# Reading a nanobody interface with a Spirochaetia cytoplasmic protein

The residue to look at first is a tryptophan near the C-terminus of the target, a cytoplasmic protein from Spirochaetia. Side chains from CDR1 and CDR2 of the starting nanobody gather around it, while CDR3 reaches into a neighboring patch of aromatic and charged residues.

Target sequence: MNYSDATIKEAHRATFANERRILASDSCTCFYCGHTFNPQTEKKLYWIEERPPRDKTLRCPMCGIDCLLGSASGFPIHDPEFLLKCTEAWFNGISRISDGKPIERVSWVALLLEDS

Starting nanobody: QVQLQESGGGLVQAGGSLRLSCAASGYTYGPAYMGWYRQAPGKEREFVAAILINGSTKYADSVKGRFTISRDNAKNTVYLQMNSLKPEDTAVYYCAAKLSLFSSDGLYWGQGTQVTVSS

Modelled complex:
């Protein structure tokens, strides 16, 4: 299945401040390294404290990157094609809409400079 | 509050080397992203190099092969080894960080350290 740029952007945003969604999930996938685990049984969860009043953001217990989605997120976190599309978009390049114009794929460094 | 402290800037002759350091504090775990940016007089601030908490790196084309970024997660410190320096590398170098990779808060910035490369 082809995933739209809009869906990839929604998934991207859903990795931030994801504490409630993760704690409601029985499976999580890291969209950097592909590690999958059950947050209900994981020995220790590593949370980033966000500026209040935001929920916390989870780091992957395998690679340390905070790019996780849980099974409660509504995204197809077990579909390898979805994993590939997100990983390509977020870390090797990203297709995104900026100022209402289509944009070319950019590096993950350029993503980190984007004002949201 | 995240705090970033740069060090290691200075004056060096072309062809020489410098090593910049940036220590980060004010959080429970190390930042997901740490990077170096630079700004020369009359120019916009530009990306130099970045490293993720897992060791993955990116470089600007202008420094690739000459500069190496690394980090020590136990010390929450990022380093920029700058070799084969050129006069066009002259700039104020800024350390930057993000605690969570996809936060809308933007980058936290250090105060900068001057690097001057004489011909």
């Amino acid at each position: 299945m082809n995933y739209s740029d809009a869906t990839i952007k929604e998934a991207h945003r859903a990795t931030f401040a994801n504490e409630r969604r993760i704690l409601a999930s029985d499976s999580c996938t890291c969209f950097y390294c592909g590690h999958t685990f059950n947050p209900q049984t994981e020995k220790k969860l590593y949370w980033i404290e966000e500026r209040p009043p935001r929920d916390k953001t989870l780091r992957c217990p395998m690679c340390g990157i905070d790019c996780l989605l849980g099974s409660a997120s509504g995204f197809p976190i077990h579909d390898p094609e979805f994993l590939l599309k997100c990983t390509e978009a977020w870390f090797n390049g990203i297709s995104r809409i900026s100022d209402g114009k289509p944009i070319e794929r950019v590096s993950w460094v350029a993503l980190l400079l984007e004002d949201s | 509050q995240v705090q970033l402290q740069e060090s290691g800037g200075g004056l060096v002759q072309a062809g020489g080397s410098l090593r910049l350091s940036c220590a980060a504090s004010g959080y429970t775990y190390g930042p997901a992203y740490m990077g170096w940016y630079r700004q020369a007089p009359g120019k916009e601030r530009e990306f130099v190099a970045a490293i993720l908490i897992n060791g993955s790196t990116k470089y600007a084309d202008s420094v690739k092969g000459r500069f190496t970024i690394s980090r020590d997660n136990a010390k929450n410190t990022v380093y920029l080894q700058m070799n084969s320096l050129k006069p066009e590398d002259t700039a104020v170098y800024y350390c930057a960080a993000k605690l969570s990779l996809f936060s809308s808060d933007g980058l936290y910035w250090g105060q900068g350290t001057q690097v001057t490369v004489s011909s």

All structures and binding effects here come from computation, not measurement. Each step mutates the template, meaning the best design so far, and mutations always refer to the binder.

## Step 1: L101I

The L101I variant's predicted affinity for the target decreases. Binder Leu101 rests against target Phe91 and Leu112, and its backbone hydrogen-bonds to target Asp66. Isoleucine is similarly hydrophobic but yields no reliable pose, perhaps because branching next to the backbone fits poorly here.

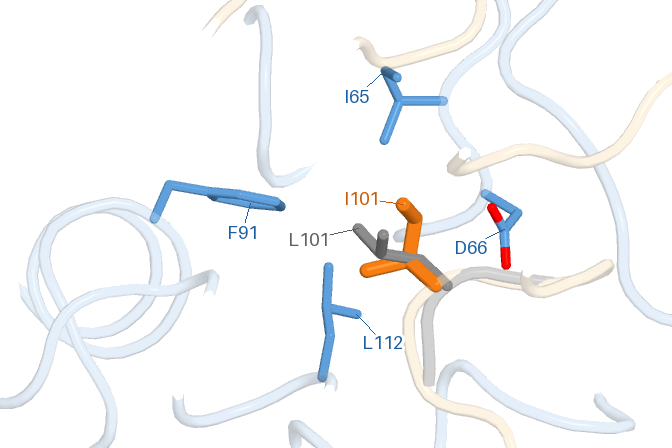
L101I near target Asp66, Phe91 and Leu112, with the old side chain gray, the new one orange and target residues blue. Dashes in these pictures mark polar contacts in a single prediction; the description keeps to bonds found in a majority of the models.

## Step 2: T57D and S103V

Consider T57D with S103V: relative to the template, predicted affinity is sharply lowered. Binder Thr57 only grazes target Trp108, while binder Ser103 lies against target Phe16. The variant cannot be placed with confidence, so either the added charge or the serine replacement could be responsible.

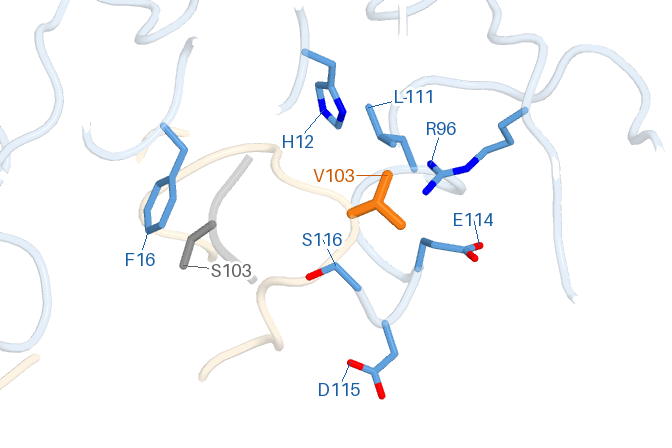
S103V laid onto the template's pose, near target His12, Phe16 and Leu111.

## Step 3: S100G and S104P

If S100G and S104P are introduced, the predicted verdict for binding is improvement. Binder Ser100 contacts target Ile48 and hydrogen-bonds to Glu50, whereas glycine just brushes Ile48 and Asp66. At binder position 104, proline trades a hydrogen bond to target Arg54 for packing against Phe16 and Arg54.

The pose shifts, adding hydrogen bonds from the binder's Phe102 backbone to target Asp66 and from binder Ser103 to target Glu50, while some packing on target Leu112 and Leu113 goes. The pair may reshape CDR3 favorably, though neither mutation can be credited alone. Both join the template.

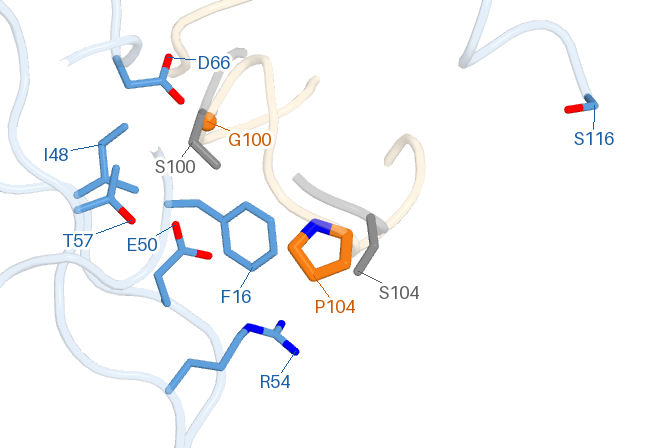
S100G and S104P with target Phe16, Ile48, Glu50, Arg54 and Asp66.

## Step 4: P104L

The modelled outcome of P104L is a more stable complex. Leucine keeps proline's contacts with target Phe16 and Arg54, and adds packing and a backbone hydrogen bond to target Glu50. Its larger nonpolar surface and free backbone NH could both help. As the binder resettles, its Tyr33, Tyr37 and Phe47 pick up target Leu112, Leu113 and Val109 respectively, although its Asp105 loses a salt bridge to target Arg54. Leu104 is carried forward.

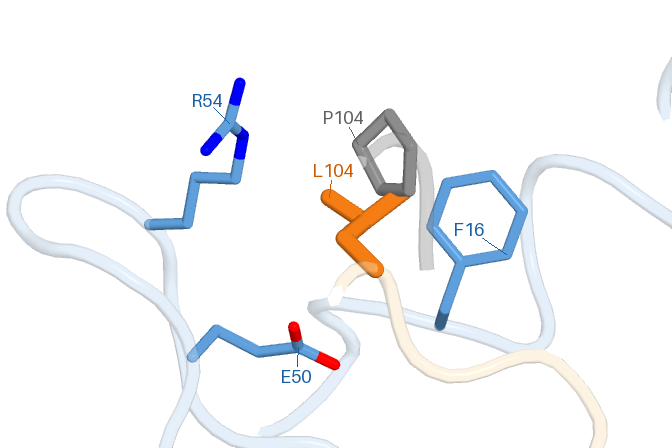
P104L beside target Phe16, Glu50 and Arg54.

## Step 5: G100N

The G100N variant's computed affinity drops steeply. Where glycine hardly meets the target, asparagine contacts target Ile48, Thr57 and Asp66 and hydrogen-bonds to Glu50 and Arg59. Elsewhere, however, binder Leu101 comes off target Trp108 and binder Lys58 off target Val109. A side chain here may disturb how the rest of the interface sits, and Gly100 stays.

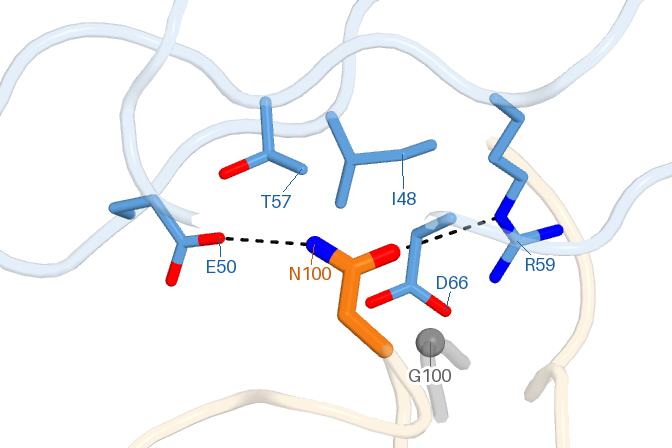
G100N among target Ile48, Glu50, Thr57, Arg59 and Asp66.

## Step 6: P31Q

Take P31Q: expected affinity is much lower than the template's. Binder Pro31 only skims target Arg59, and glutamine makes a backbone hydrogen bond to it. But the binder moves, its Gly30 loses the bond to that same arginine, and its Tyr33 and Phe47 leave target Leu112 and Val109. Proline probably matters by holding CDR1 in shape.

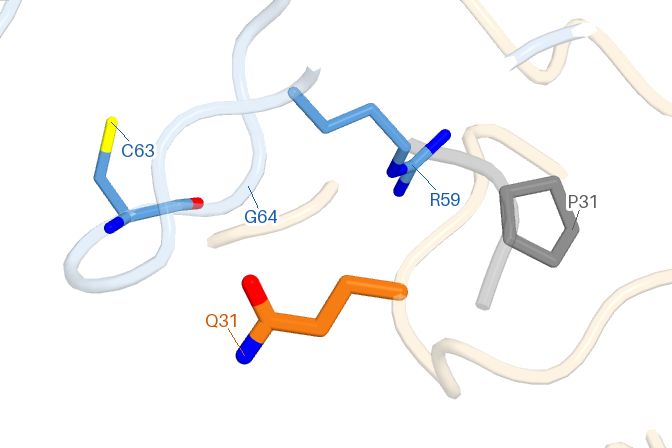
P31Q near target Arg59, Cys63 and Gly64, with the old binder laid onto the new pose.

## Step 7: Y29F

If Y29F is introduced, binding is predicted to suffer. Phenylalanine retains tyrosine's packing against target Tyr46 and Arg59 and also reaches Pro61 and Gly64, while binder Asn54 loses its packing against target Tyr32. These contacts do not clearly explain why removing the hydroxyl hurts.

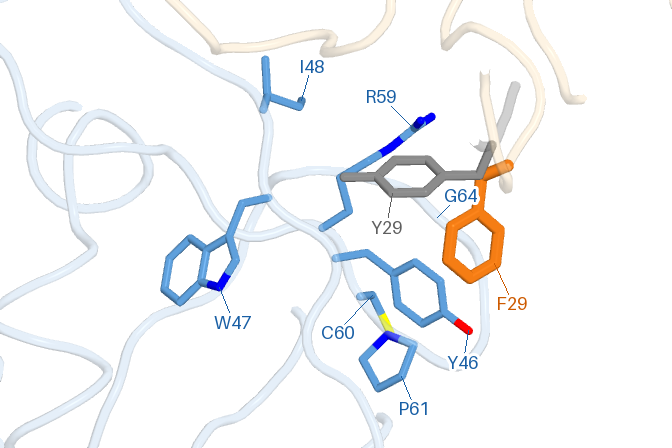
Y29F with target Tyr46, Arg59, Pro61 and Gly64.

## Step 8: I53W and F102R

The computed outcome of I53W with F102R is a strongly destabilized complex. Binder Ile53 sits on target Gly64, and binder Phe102 nestles among target His12, Cys67, Trp90, Phe91 and Leu111. No dependable pose emerges for the variant. Putting a charge in that largely nonpolar pocket is a likely cause, but the bulky tryptophan may contribute.

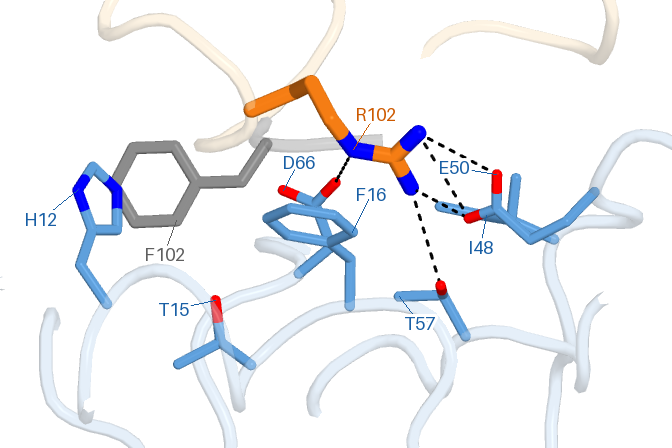
F102R near target His12, Thr15, Phe16 and Asp66.

## Step 9: P31Y and Y33V

With P31Y and Y33V, predicted affinity decreases greatly. The new binder Tyr31 reaches target Gly64, but binder Val33 has no stable contact where tyrosine lay against target Trp108 and Leu112. The pose shifts, and binder Ala50 and Leu52 part from target Trp108 and Ile65 respectively. Losing the aromatic ring, the proline or both could explain it.

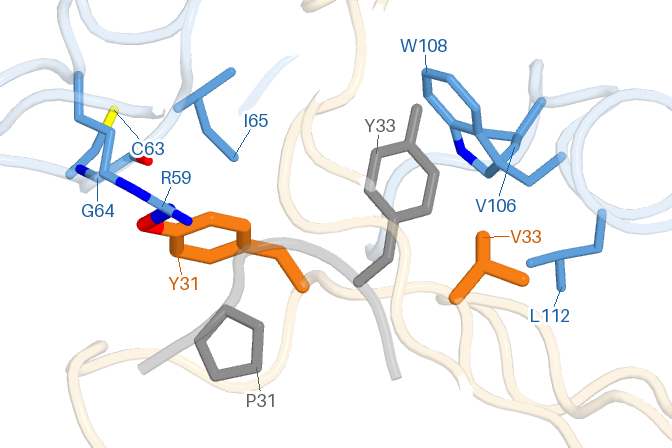
P31Y and Y33V with target Arg59, Gly64, Trp108 and Leu112.

## Step 10: K58N and L99R

Consider K58N with L99R: modelled affinity is lowered. Binder position 58 still touches target Trp108 and Val109, and binder position 99 still touches target Ile48. With the partners unchanged, the contacts offer no explanation.

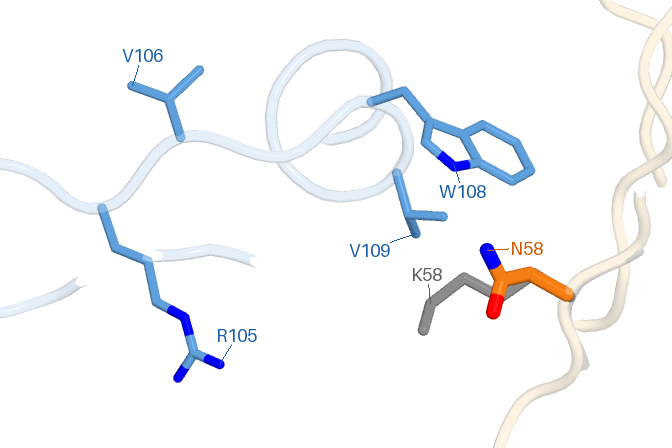
K58N beside target Val106, Trp108 and Val109.

## Step 11: Y29F and L104D

If Y29F and L104D go in together, the predicted verdict is impairment. Binder Asp104 keeps contact with target Phe16 and forms salt bridges to Arg51 and Arg54, but sits close to the like charge of target Glu50. Binder Phe29 adds a backbone hydrogen bond to target Arg59, while binder Phe102 loses target Trp90. Since Y29F is unfavorable alone, all we learn about the new salt bridges is that they do not rescue it.

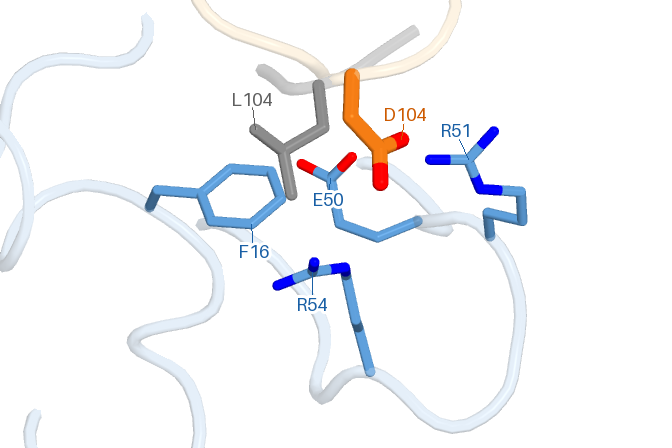
L104D among target Phe16, Glu50, Arg51 and Arg54.

## Step 12: A32K and L101I

A32K with L101I is predicted to destabilize the complex severely. In the template, binder Ala32 lightly touches target Arg59, Gly64 and Ile65, and binder Leu101 fits against target Ile65, Phe91 and Trp108. The variant has no trustworthy pose. L101I already fared poorly on the starting design, and a long cation near target Arg59 may compound the problem.

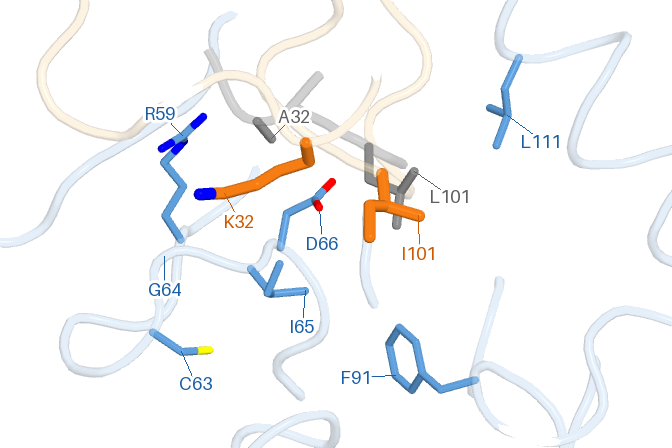
A32K and L101I with target Arg59, Ile65, Asp66 and Phe91.

## Step 13: Y33H

The Y33H variant's predicted affinity falls sharply. Binder Tyr33 lies against target Trp108 and Leu112, and with histidine the binder's placement becomes uncertain. This lone mutation suggests that a smaller, more polar ring cannot cover that hydrophobic surface.

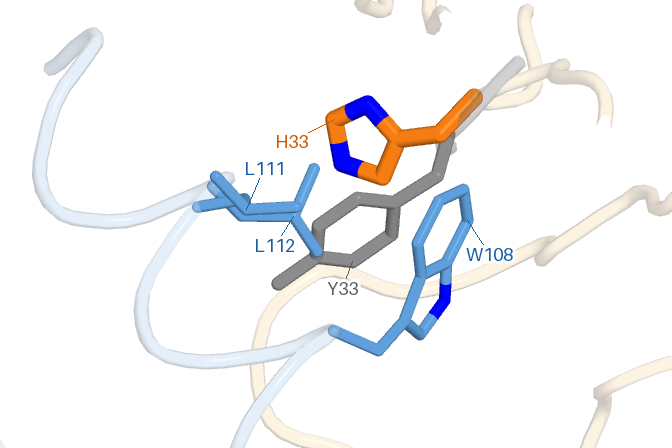
Y33H beside target Trp108, Leu111 and Leu112.

## Step 14: A32P and L99R

Take A32P with L99R: computed affinity is far below the template's. Binder Pro32 presses on target Arg59, and binder Arg99 leaves target Ile48 for Glu50 and a hydrogen bond to the Glu49 backbone. Meanwhile binder Leu101 loses target Phe91 and Trp108, hydrophobic packing that the new contacts seem unable to replace.

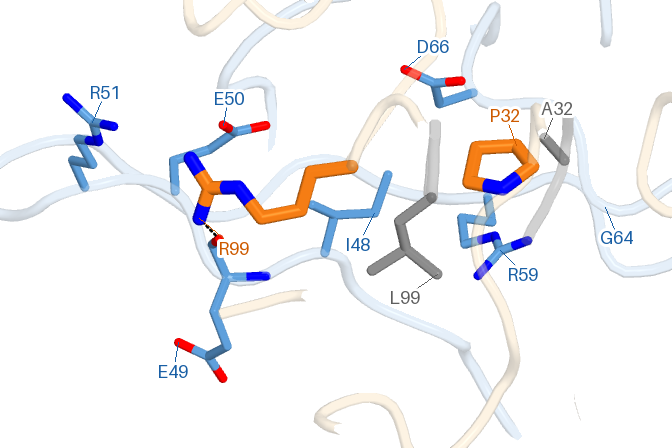
A32P and L99R with target Ile48, Glu49, Glu50 and Arg59.

## Step 15: L99I and G100M

If L99I and G100M are introduced, expected binding is badly impaired. Binder Leu99 rests on target Ile48, with binder Gly100 just reaching Ile48 and Asp66. The variant finds no convincing pose. Together with G100N, this suggests little tolerance for bulk at position 100, although isoleucine may share the blame.

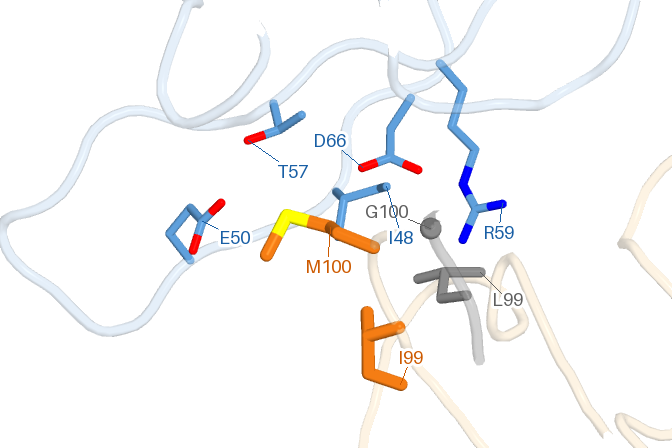
L99I and G100M near target Ile48, Glu50 and Asp66.

## Step 16: S56D and L99E

The predicted outcome of S56D with L99E is a stabilized complex. Binder Asp56 keeps serine's hydrogen bond to target Tyr32 and also packs against it, as binder Asn54 gives up that packing. Binder Glu99 retains leucine's contact with target Ile48. The added negative charge might suit nearby target arginines, but no new salt bridge appears, and neither mutation is tested alone. Both enter the template.

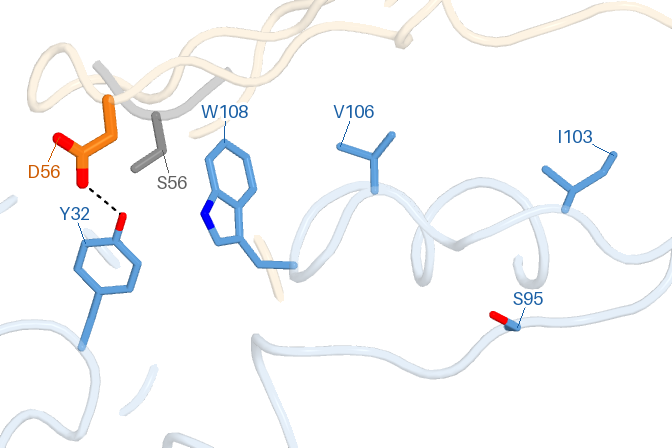
S56D with target Tyr32, Val106 and Trp108.

## Step 17: P31H and L52I

With P31H and L52I, modelled affinity decreases greatly. Binder His31 skims target Arg59 much as proline does. Binder Ile52 keeps leucine's contacts with target Tyr32 and Trp108 but loses Ile65. Gains elsewhere, including a hydrogen bond from binder Tyr29 to target Lys44, do not compensate. A looser CDR1 and poorer CDR2 packing are both plausible causes.

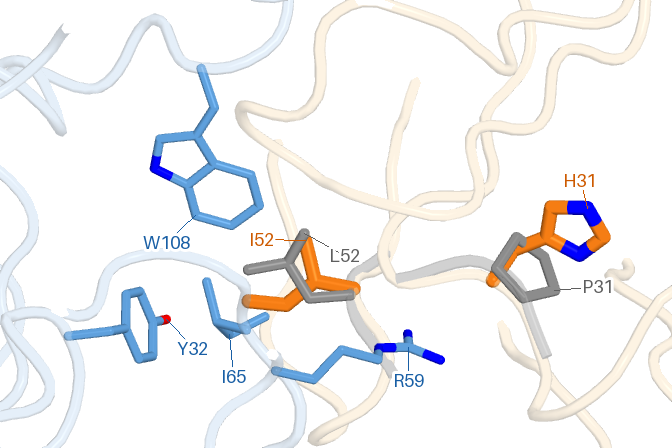
P31H and L52I with target Tyr32, Arg59, Ile65 and Trp108.

## Step 18: I53G

Consider I53G: predicted affinity is lowered. Binder Ile53 covers target Gly64, whereas glycine makes no lasting contact. A target glycine leaves its backbone exposed, so the binder probably has to supply the bulk.

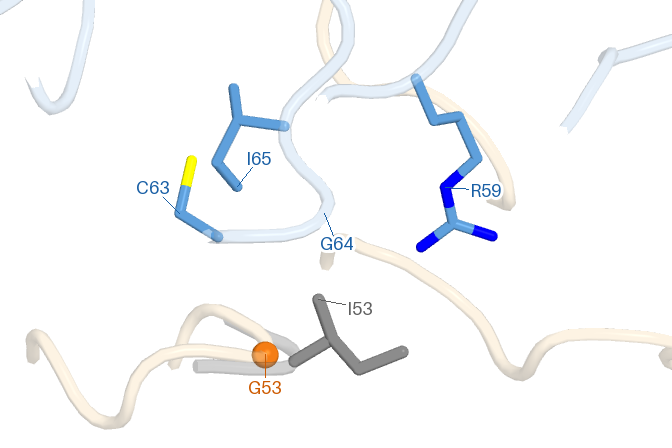
I53G near target Cys63, Gly64 and Ile65.

## What this target wants from a binder

The best design is the template from step 16, carrying S56D, L99E, S100G and S104L. Its predicted binding is far better than the starting nanobody's, with moderate confidence in the modelled interface.

Final nanobody: QVQLQESGGGLVQAGGSLRLSCAASGYTYGPAYMGWYRQAPGKEREFVAAILINGDTKYADSVKGRFTISRDNAKNTVYLQMNSLKPEDTAVYYCAAKEGLFSLDGLYWGQGTQVTVSS

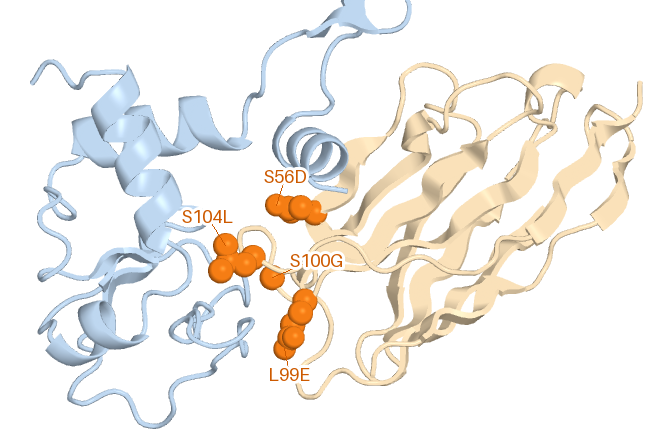
The final complex, with the target pale blue, the binder pale orange and side chains that differ from the start as orange spheres.

The predictions favor keeping a hydrophobic core: binder Tyr33, Leu52 and Leu101 around target Trp108, and binder Phe102 against target Trp90 and Phe91. Shape seems to matter, since even Y33H and L101I fare poorly alone. The evidence for binder positions 52 and 102 comes only from paired mutations.

Around that core, they favor a binder with glycine at 100, leucine at 104 against target Phe16, isoleucine at 53 over target Gly64, and Tyr29 and Pro31 retained in CDR1. The acidic binder residues Asp56 and Glu99, beside target Tyr32 and Ile48, are favored as a pair.

They disfavor bulk at binder position 100 and replacing binder Pro31. Every variant that introduces arginine or lysine also loses ground, though always alongside another mutation. Above all, the predictions argue against gaining hydrogen bonds at the expense of packing around target Trp108.